# Side-chain changes in a minibinder for an Arthrobacter lipoate-protein ligase

This site on a lipoate-protein ligase from an unclassified Arthrobacter posed a mixed chemical problem. Aromatic and aliphatic side chains lay among charged groups and exposed backbone, so a binder had to cover nonpolar surface while compensating polar groups for the water they lost.

Target sequence: MTSSMAFEQPDPLLHGEYKVHGGKLVVVDLDVVDGQFAHVSLSGDFFLEPDEALQDINRALTGLPESSTPAEISAAVSAALPADAVLFGFSADAVAVAVRRALSKASGGRTTSGRSSRRRSFPPTSM

Starting 63-residue minibinder: PITITLMLDGKPSDAEREEILDIAKETVREYGYSMYNVAFTRRRGIPWSKAEVVRQVREALSQ

Backbone model:
């Protein structure tokens, strides 16, 4: 059990997922701080080139107002990407869907008791 | 989340990207990771092969 107090794991509180039809899974974890996105982490089973494009997306989302529309989120992601970026299996629009889904869960404010493990798949490495 | 950066030379076709992803995902699953905490990226490196993709994924997951 790795998170009895959960404080040691600065995981973002909001989580959104979107499986692109005919594509890959897009996962966004983030917080809202002072009405703005913070601590943004993009993941999924997609392929993203070049390597710095991942942080470009995370940075583009950080600081956006929580009221940002999907179109505004998608435009911010697209504008931040390197000219030679390749998004394989997803799109800026797909990221926006995942972000809005994460925020939709936050608006509920409900106690989500079922995620005791938090699904951090981090097994010990076999030696 | 764990970011796995594959250091592969050249410009893979979409079919090659699918194959690279399939190999990488199978390797990640062998280590018991879920896809929620992994991202795959690419930058310049060495010519890709199945063995090289597996080696790079295992190295990243061992850190």
């Amino acid at each position: 059990m790795t998170s009895s107090m959960a404080f040691e794991q600065p995981d973002p509180l909001l989580h959104g997922e979107y499986k692109v039809h005919g594509g890959k899974l897009v996962v966004v974890d983030l917080d809202v701080v002072d009405g703005q996105f913070a601590h943004v982490s993009l993941s999924g089973d997609f392929f993203l080139e070049p390597d710095e494009a991942l942080q470009d997306i995370n940075r583009a989302l950080t600081g956006l107002p929580e009221s940002s529309t999907p179109a505004e989120i998608s435009a911010a992601v697209s504008a931040a990407l390197p000219a030679d970026a390749v998004l394989f299996g997803f799109s800026a629009d797909a990221v926006a869907v995942a972000v809005r889904r994460a925020l939709s869960k936050a608006s509920g404010g409900r106690t989500t008791s079922g995620r005791s493990s938090r699904r951090r798949s981090f097994p010990p490495t076999s030696m | 989340p764990i970011t796995i950066t594959l250091m592969l030379d050249g410009k893979p076709s979409d079919a090659e990207r699918e194959e690279i992803l399939d190999i990488a995902k199978e390797t990640v699953r062998e280590y018991g990771y879920s896809m929620y905490n992994v991202a795959f990226t690419r930058r310049r490196g060495i010519p890709w092969s199945k063995a090289e993709v597996v080696r790079q994924v295992r190295e990243a997951l061992s850190q």

Every structure and binding outcome described here was predicted by computation, and none was measured. Each candidate was made from the best design so far and compared with it.

## The binder's helix, loop and strand

Asp14→Pro + Tyr36→Arg + Thr41→Val came out far behind the starting design in the prediction. Originally, binder Asp14 lay against target Phe88, binder Tyr36 grazed target Ser43, and binder Thr41 met target Asp51. The candidate could not be placed reliably on the target. Proline may have disturbed the first helix, but no single change could be blamed.

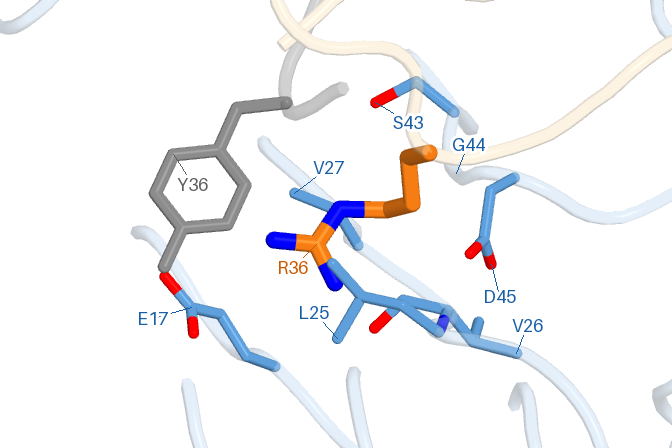
Tyr36→Arg is overlaid on the earlier pose, with the old side chain gray, the new one orange, and target residues including Glu17, Leu25 and Ser43 blue. These views use one predicted model apiece and draw its polar contacts as dashes; the text follows the consensus of the predictions, so the two can differ.

Met35→Glu + Tyr36→Arg + Arg42→Gln was predicted to boost binding greatly and became the best design so far. Where binder Met35 had no steady partner, Glu35 touched target Leu25 and Asp45 and formed a backbone hydrogen bond with target Gly44, despite the like charge on Asp45. Binder Arg36 reached target Leu25 and formed a salt bridge with target Glu17. Binder Gln42 gave up the salt bridge to target Glu49, but lay against target Phe47 and Glu49 and made backbone hydrogen bonds with target Leu48 and Asp51. Anchoring at both ends of the binder's second strand plausibly explained the gain, although the changes were not separated.

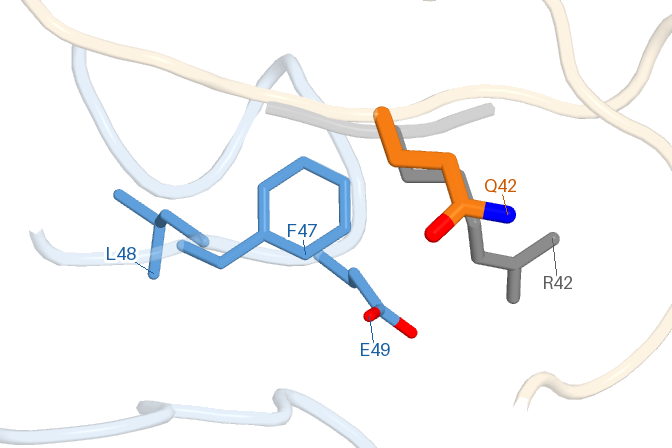
Arg42→Gln is shown beside target Phe47, Leu48 and Glu49.

## The helix face

Ile20→Pro was computed to be strongly unfavorable. Binder Ile20 had rested on target Phe47, which proline only brushed, and binder Gln42 also lost contact with that ring. Proline lacks a backbone amide hydrogen, so it probably weakened the helix as well as the packing.

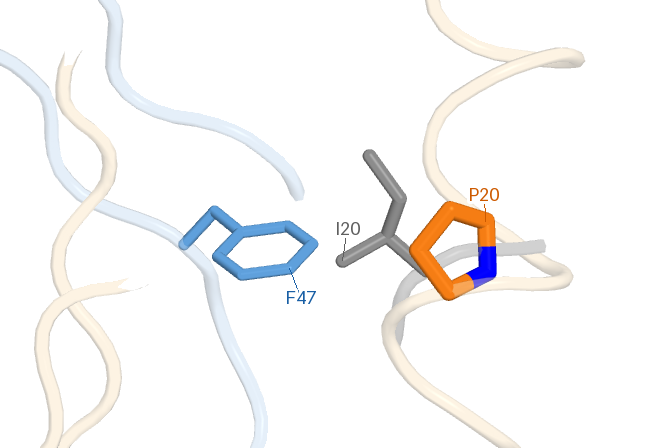
Ile20→Pro is shown beside target Phe47.

With Leu21→Tyr, the candidate fell far behind in the prediction. Binder Leu21 had nestled among target Asp45, Phe46, Phe47 and Phe88, whereas tyrosine yielded no dependable arrangement of the complex. Its rigid, hydroxyl-bearing ring may have fitted this space poorly.

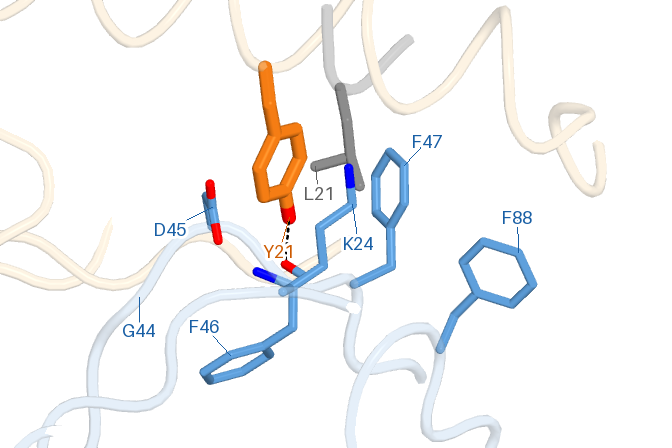
Leu21→Tyr is shown with target residues including Asp45, Phe46, Phe47 and Phe88.

Ile20→Trp was predicted to diminish binding sharply. Tryptophan still met target Phe47, as isoleucine had, so the contacts did not explain the loss. Its bulk may have hindered close seating of the helix.

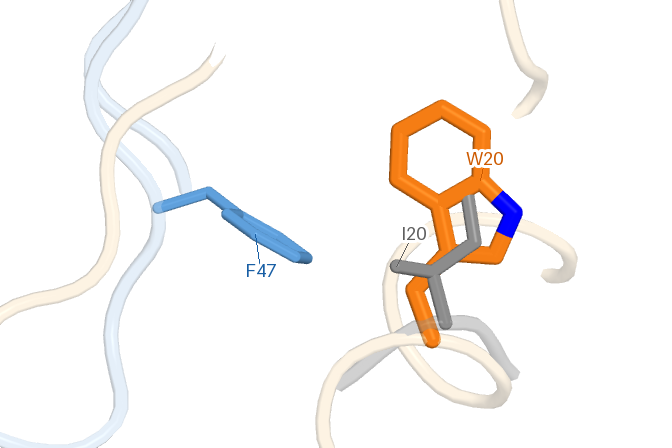
Ile20→Trp appears next to target Phe47.

Arg17→Ala was computed to be unfavorable. Binder Arg17 had lain across target Phe47, Val86 and Phe88 and formed a salt bridge with target Glu49. Alanine reached only Phe88, although binder Lys11 picked up Val86. Arginine apparently served both as a long packing surface and as a complementary charge.

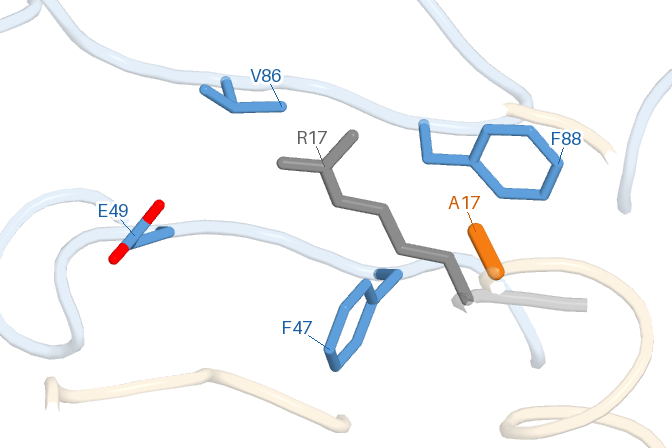
Arg17→Ala is shown with target Phe47, Glu49, Val86 and Phe88.

## The strand edge and adjoining helix

Phe40→Leu came out far behind in the prediction. Binder Phe40 had contacted target Asp45 and Phe47 while its backbone hydrogen-bonded to target Leu48. Leucine instead touched target Leu48 and Asp51 without that bond. Binder Leu6 also left target Phe47, and binder Glu35 lost target Leu25 and Gly44, suggesting that the strand had shifted.

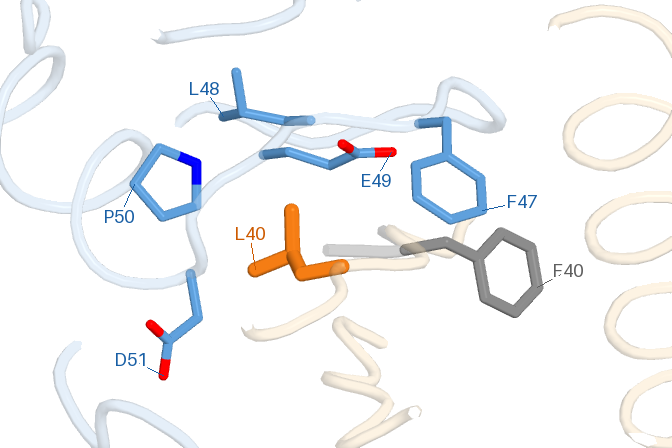
Phe40→Leu is shown near target Phe47, Leu48 and Asp51, with the old binder overlaid on the new pose.

Gln42→Arg, a return to the starting residue, was predicted to boost binding and was carried forward. Arginine kept glutamine's packing and its backbone bonds to target Leu48 and Asp51, and it restored the salt bridge with target Glu49. That charge pairing probably supplied the benefit. The earlier gain therefore seemed to have come from one or both of the accompanying loop changes.

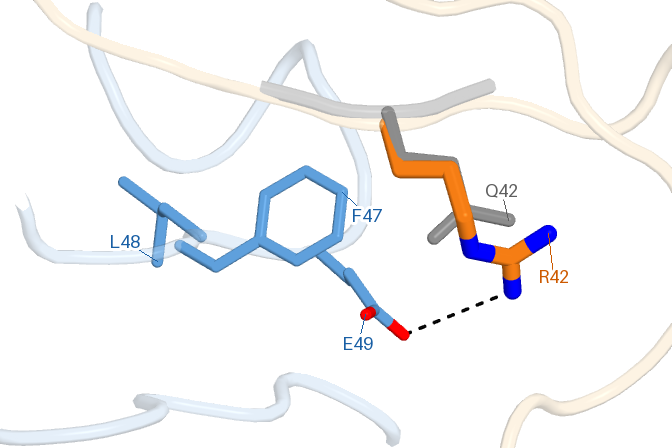
Gln42→Arg appears alongside target Phe47, Leu48 and Glu49.

Leu21→Met came out about level in the prediction, and leucine was retained. Methionine preserved contact with target Asp45, Phe46 and Phe47 but not Phe88. Its flexible nonpolar chain appeared to be an adequate substitute in this design.

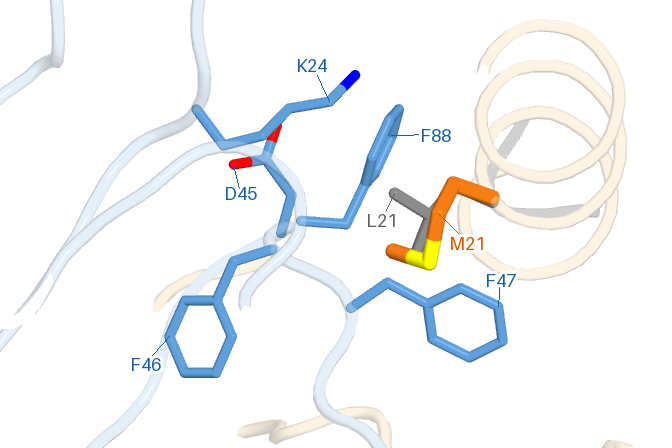
Leu21→Met is shown among target Lys24, Asp45, Phe46, Phe47 and Phe88.

Phe40→Val was predicted to diminish binding. Valine lost target Asp45 but kept target Phe47 and the bond to Leu48, and it added a backbone bond to target Phe46. Among other rearrangements, binder Ala39 gained a backbone bond to target Gly44, while binder Leu6 and Leu21 both lost target Phe47. Additional backbone pairing apparently did not make up for poorer packing around that ring.

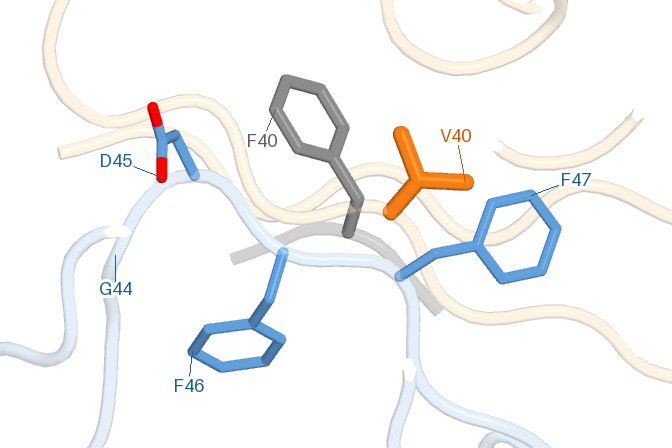
Phe40→Val is shown with target Gly44, Asp45, Phe46 and Phe47.

For Ile20→Tyr, the computed effect was strongly unfavorable. Isoleucine's contact with target Phe47 gave way to a complex with no reliable geometry. Together with the proline and tryptophan results, this suggested a need for a compact side chain compatible with a helix.

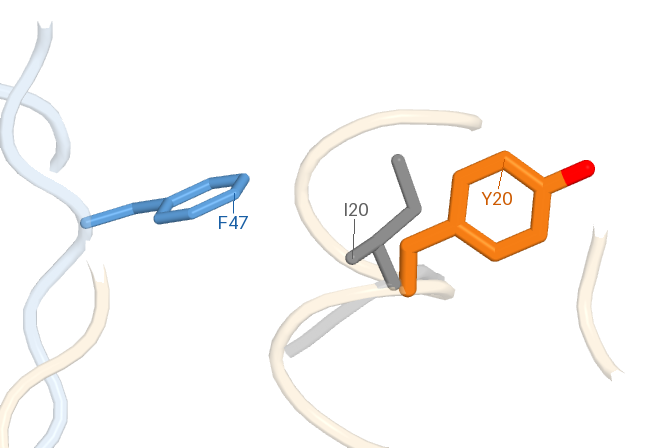
Ile20→Tyr is overlaid on the earlier pose beside target Phe47.

Thr41→Val came out ahead in the prediction and was kept. Both residues touched target Leu48, Asp51 and Leu54, so no new partner accounted for the gain. Valine replaces threonine's hydroxyl with a methyl group while preserving its strand-favoring branched shape, which probably suited the neighboring target leucines.

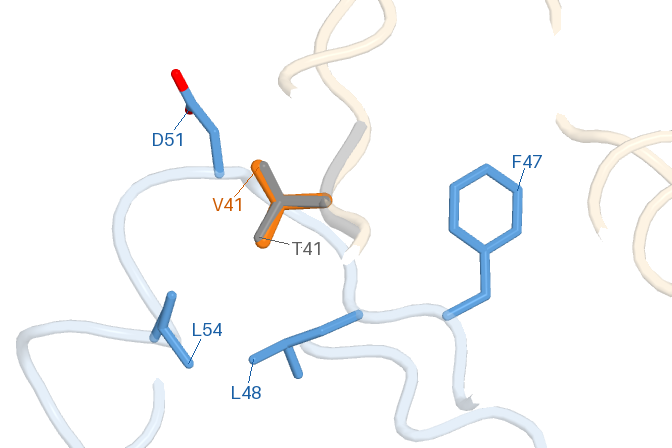
Thr41→Val is shown with target Phe47, Leu48, Asp51 and Leu54.

Ala39→Leu was predicted to diminish binding greatly. Alanine had touched target Leu54, and leucine additionally reached target Ser43 and Phe46. However, binder Thr5 lost target Asp51, and binder Glu35 lost both target Leu25 and its bond to target Gly44. The larger side chain may have wedged the surfaces apart.

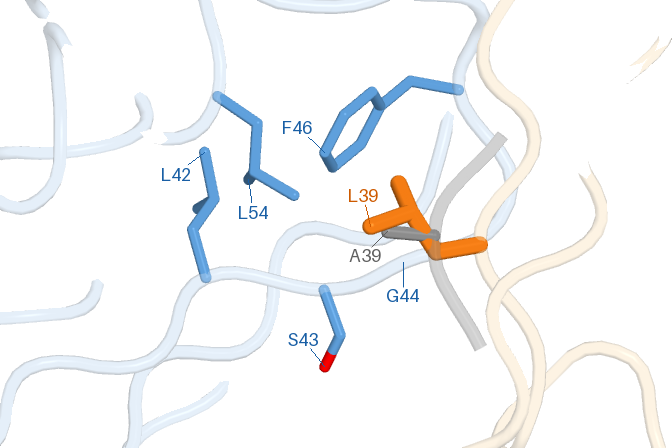
Ala39→Leu appears among target Leu42, Ser43, Gly44, Phe46 and Leu54.

The combination Gly10→Arg + Phe40→Leu + Val41→Gly was computed to be highly unfavorable. Binder Gly10 had made no lasting contact, whereas binder Phe40 and Val41 had together covered target Asp45, Phe47, Leu48, Asp51 and Leu54. No trustworthy placement emerged. Phe40→Leu had already fared badly alone, and glycine may have loosened the strand further, but their shares were unresolved.

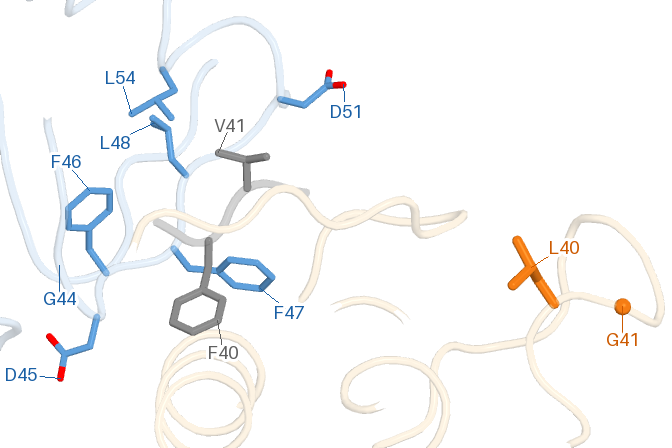
Phe40→Leu + Val41→Gly is overlaid on the earlier pose near target Asp45, Phe47, Leu48, Asp51 and Leu54.

## The aromatic patch and its charged rim

Leu21→Met, now made in the design carrying Val41, came out far behind in the prediction. Leucine had contacted target Asp45, Phe46, Phe47 and Phe88, while this candidate had no well-defined position on the target. The contacts did not explain the difference from the earlier neutral result, and methionine appeared an unreliable substitute.

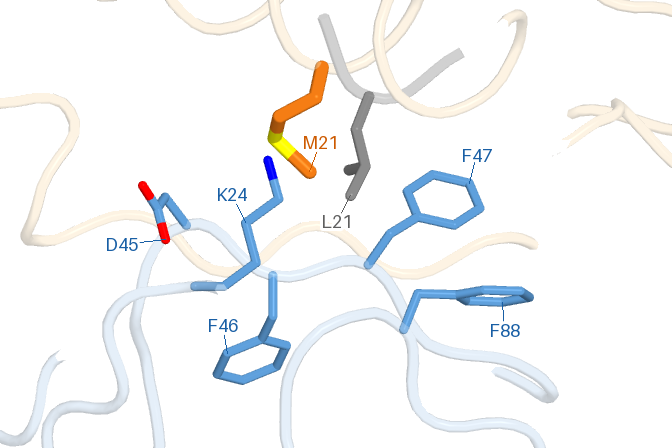
Leu21→Met is drawn with target Lys24, Asp45, Phe46, Phe47 and Phe88.

Asn37→His + Phe40→Trp + Arg42→His was predicted to diminish binding severely. Binder His37 lost asparagine's faint contact with target Ser43, and binder Trp40 kept the bond to target Leu48 but no longer met target Phe47. Binder His42 lacked both the salt bridge to target Glu49 and the backbone bond to target Asp51. Binder Thr5 and Glu35 also lost contacts. Poorer packing and lost charge pairing may both have contributed.

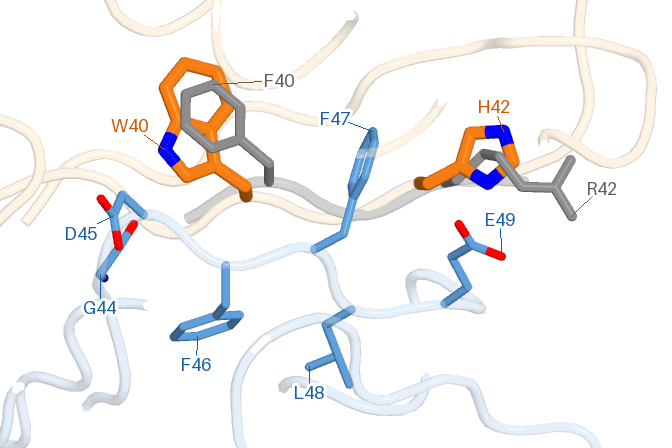
Phe40→Trp + Arg42→His is shown along target Gly44 through Glu49.

Glu18→Gln was computed to be strongly unfavorable. Contact with target Phe88 persisted, but the salt bridge to target Lys24 became a hydrogen bond, and binder Thr5 lost target Asp51. Because glutamate and glutamine are nearly the same size, the missing charge was the likeliest cause.

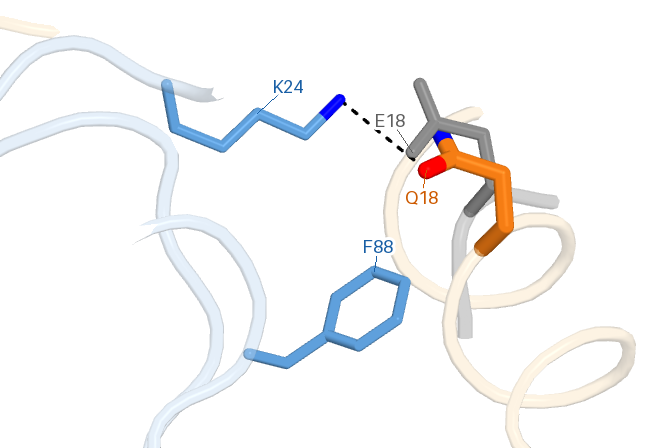
Glu18→Gln is shown with target Lys24 and Phe88.

Leu21→Tyr, repeated in the design carrying Val41 and Arg42, again came out far behind in the prediction. Leucine's packing against target Asp45, Phe46, Phe47 and Phe88 was replaced by an uncertain placement, consistent with a space poorly shaped for tyrosine.

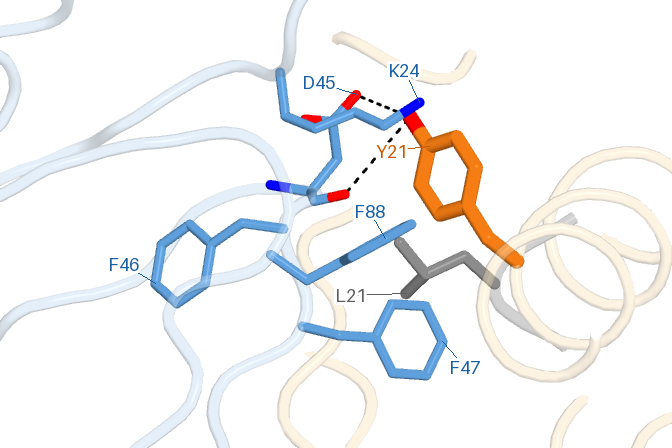
Leu21→Tyr appears among target Lys24, Asp45, Phe46, Phe47 and Phe88.

## The whole interface

The best design overall carried Met35→Glu + Tyr36→Arg + Thr41→Val, with binder position 42 back at its original arginine. It came out far ahead of the starting design in the prediction, and its interface was modelled with confidence.

Final sequence: PITITLMLDGKPSDAEREEILDIAKETVREYGYSERNVAFVRRRGIPWSKAEVVRQVREALSQ

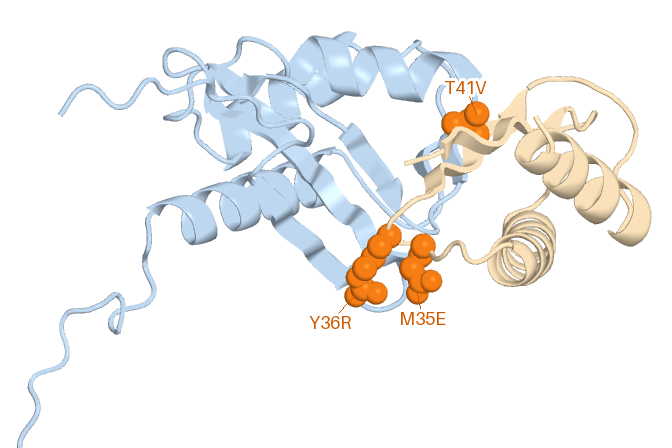
The final complex is shown with the target pale blue, the binder pale orange, and side chains that differ from the start as orange spheres.

The predictions favored a binder that paired its backbone with target Gly44, Leu48 and Asp51 while enclosing target Phe47 in closely fitted side chains. On the binder, this meant branched aliphatic residues at Ile20 and Leu21, a phenyl ring at Phe40, a small residue at Ala39 and a nonpolar branched one at Val41.

Around that core, they favored complementary charges: binder Arg17 and Arg42 against target Glu49, and binder Glu18 against target Lys24. The binder loop bearing Glu35 and Arg36, which reached target Gly44 and Glu17 respectively, was supported only as a pair of changes.

The predictions argued against proline or large aromatics at binder position 20, tyrosine and less consistently methionine at 21, added bulk at 39, smaller aliphatic residues at 40, and removal of the charges at 17, 18 or 42. Larger side chains and extra hydrogen bonds brought no predicted benefit when they came at the expense of packing elsewhere.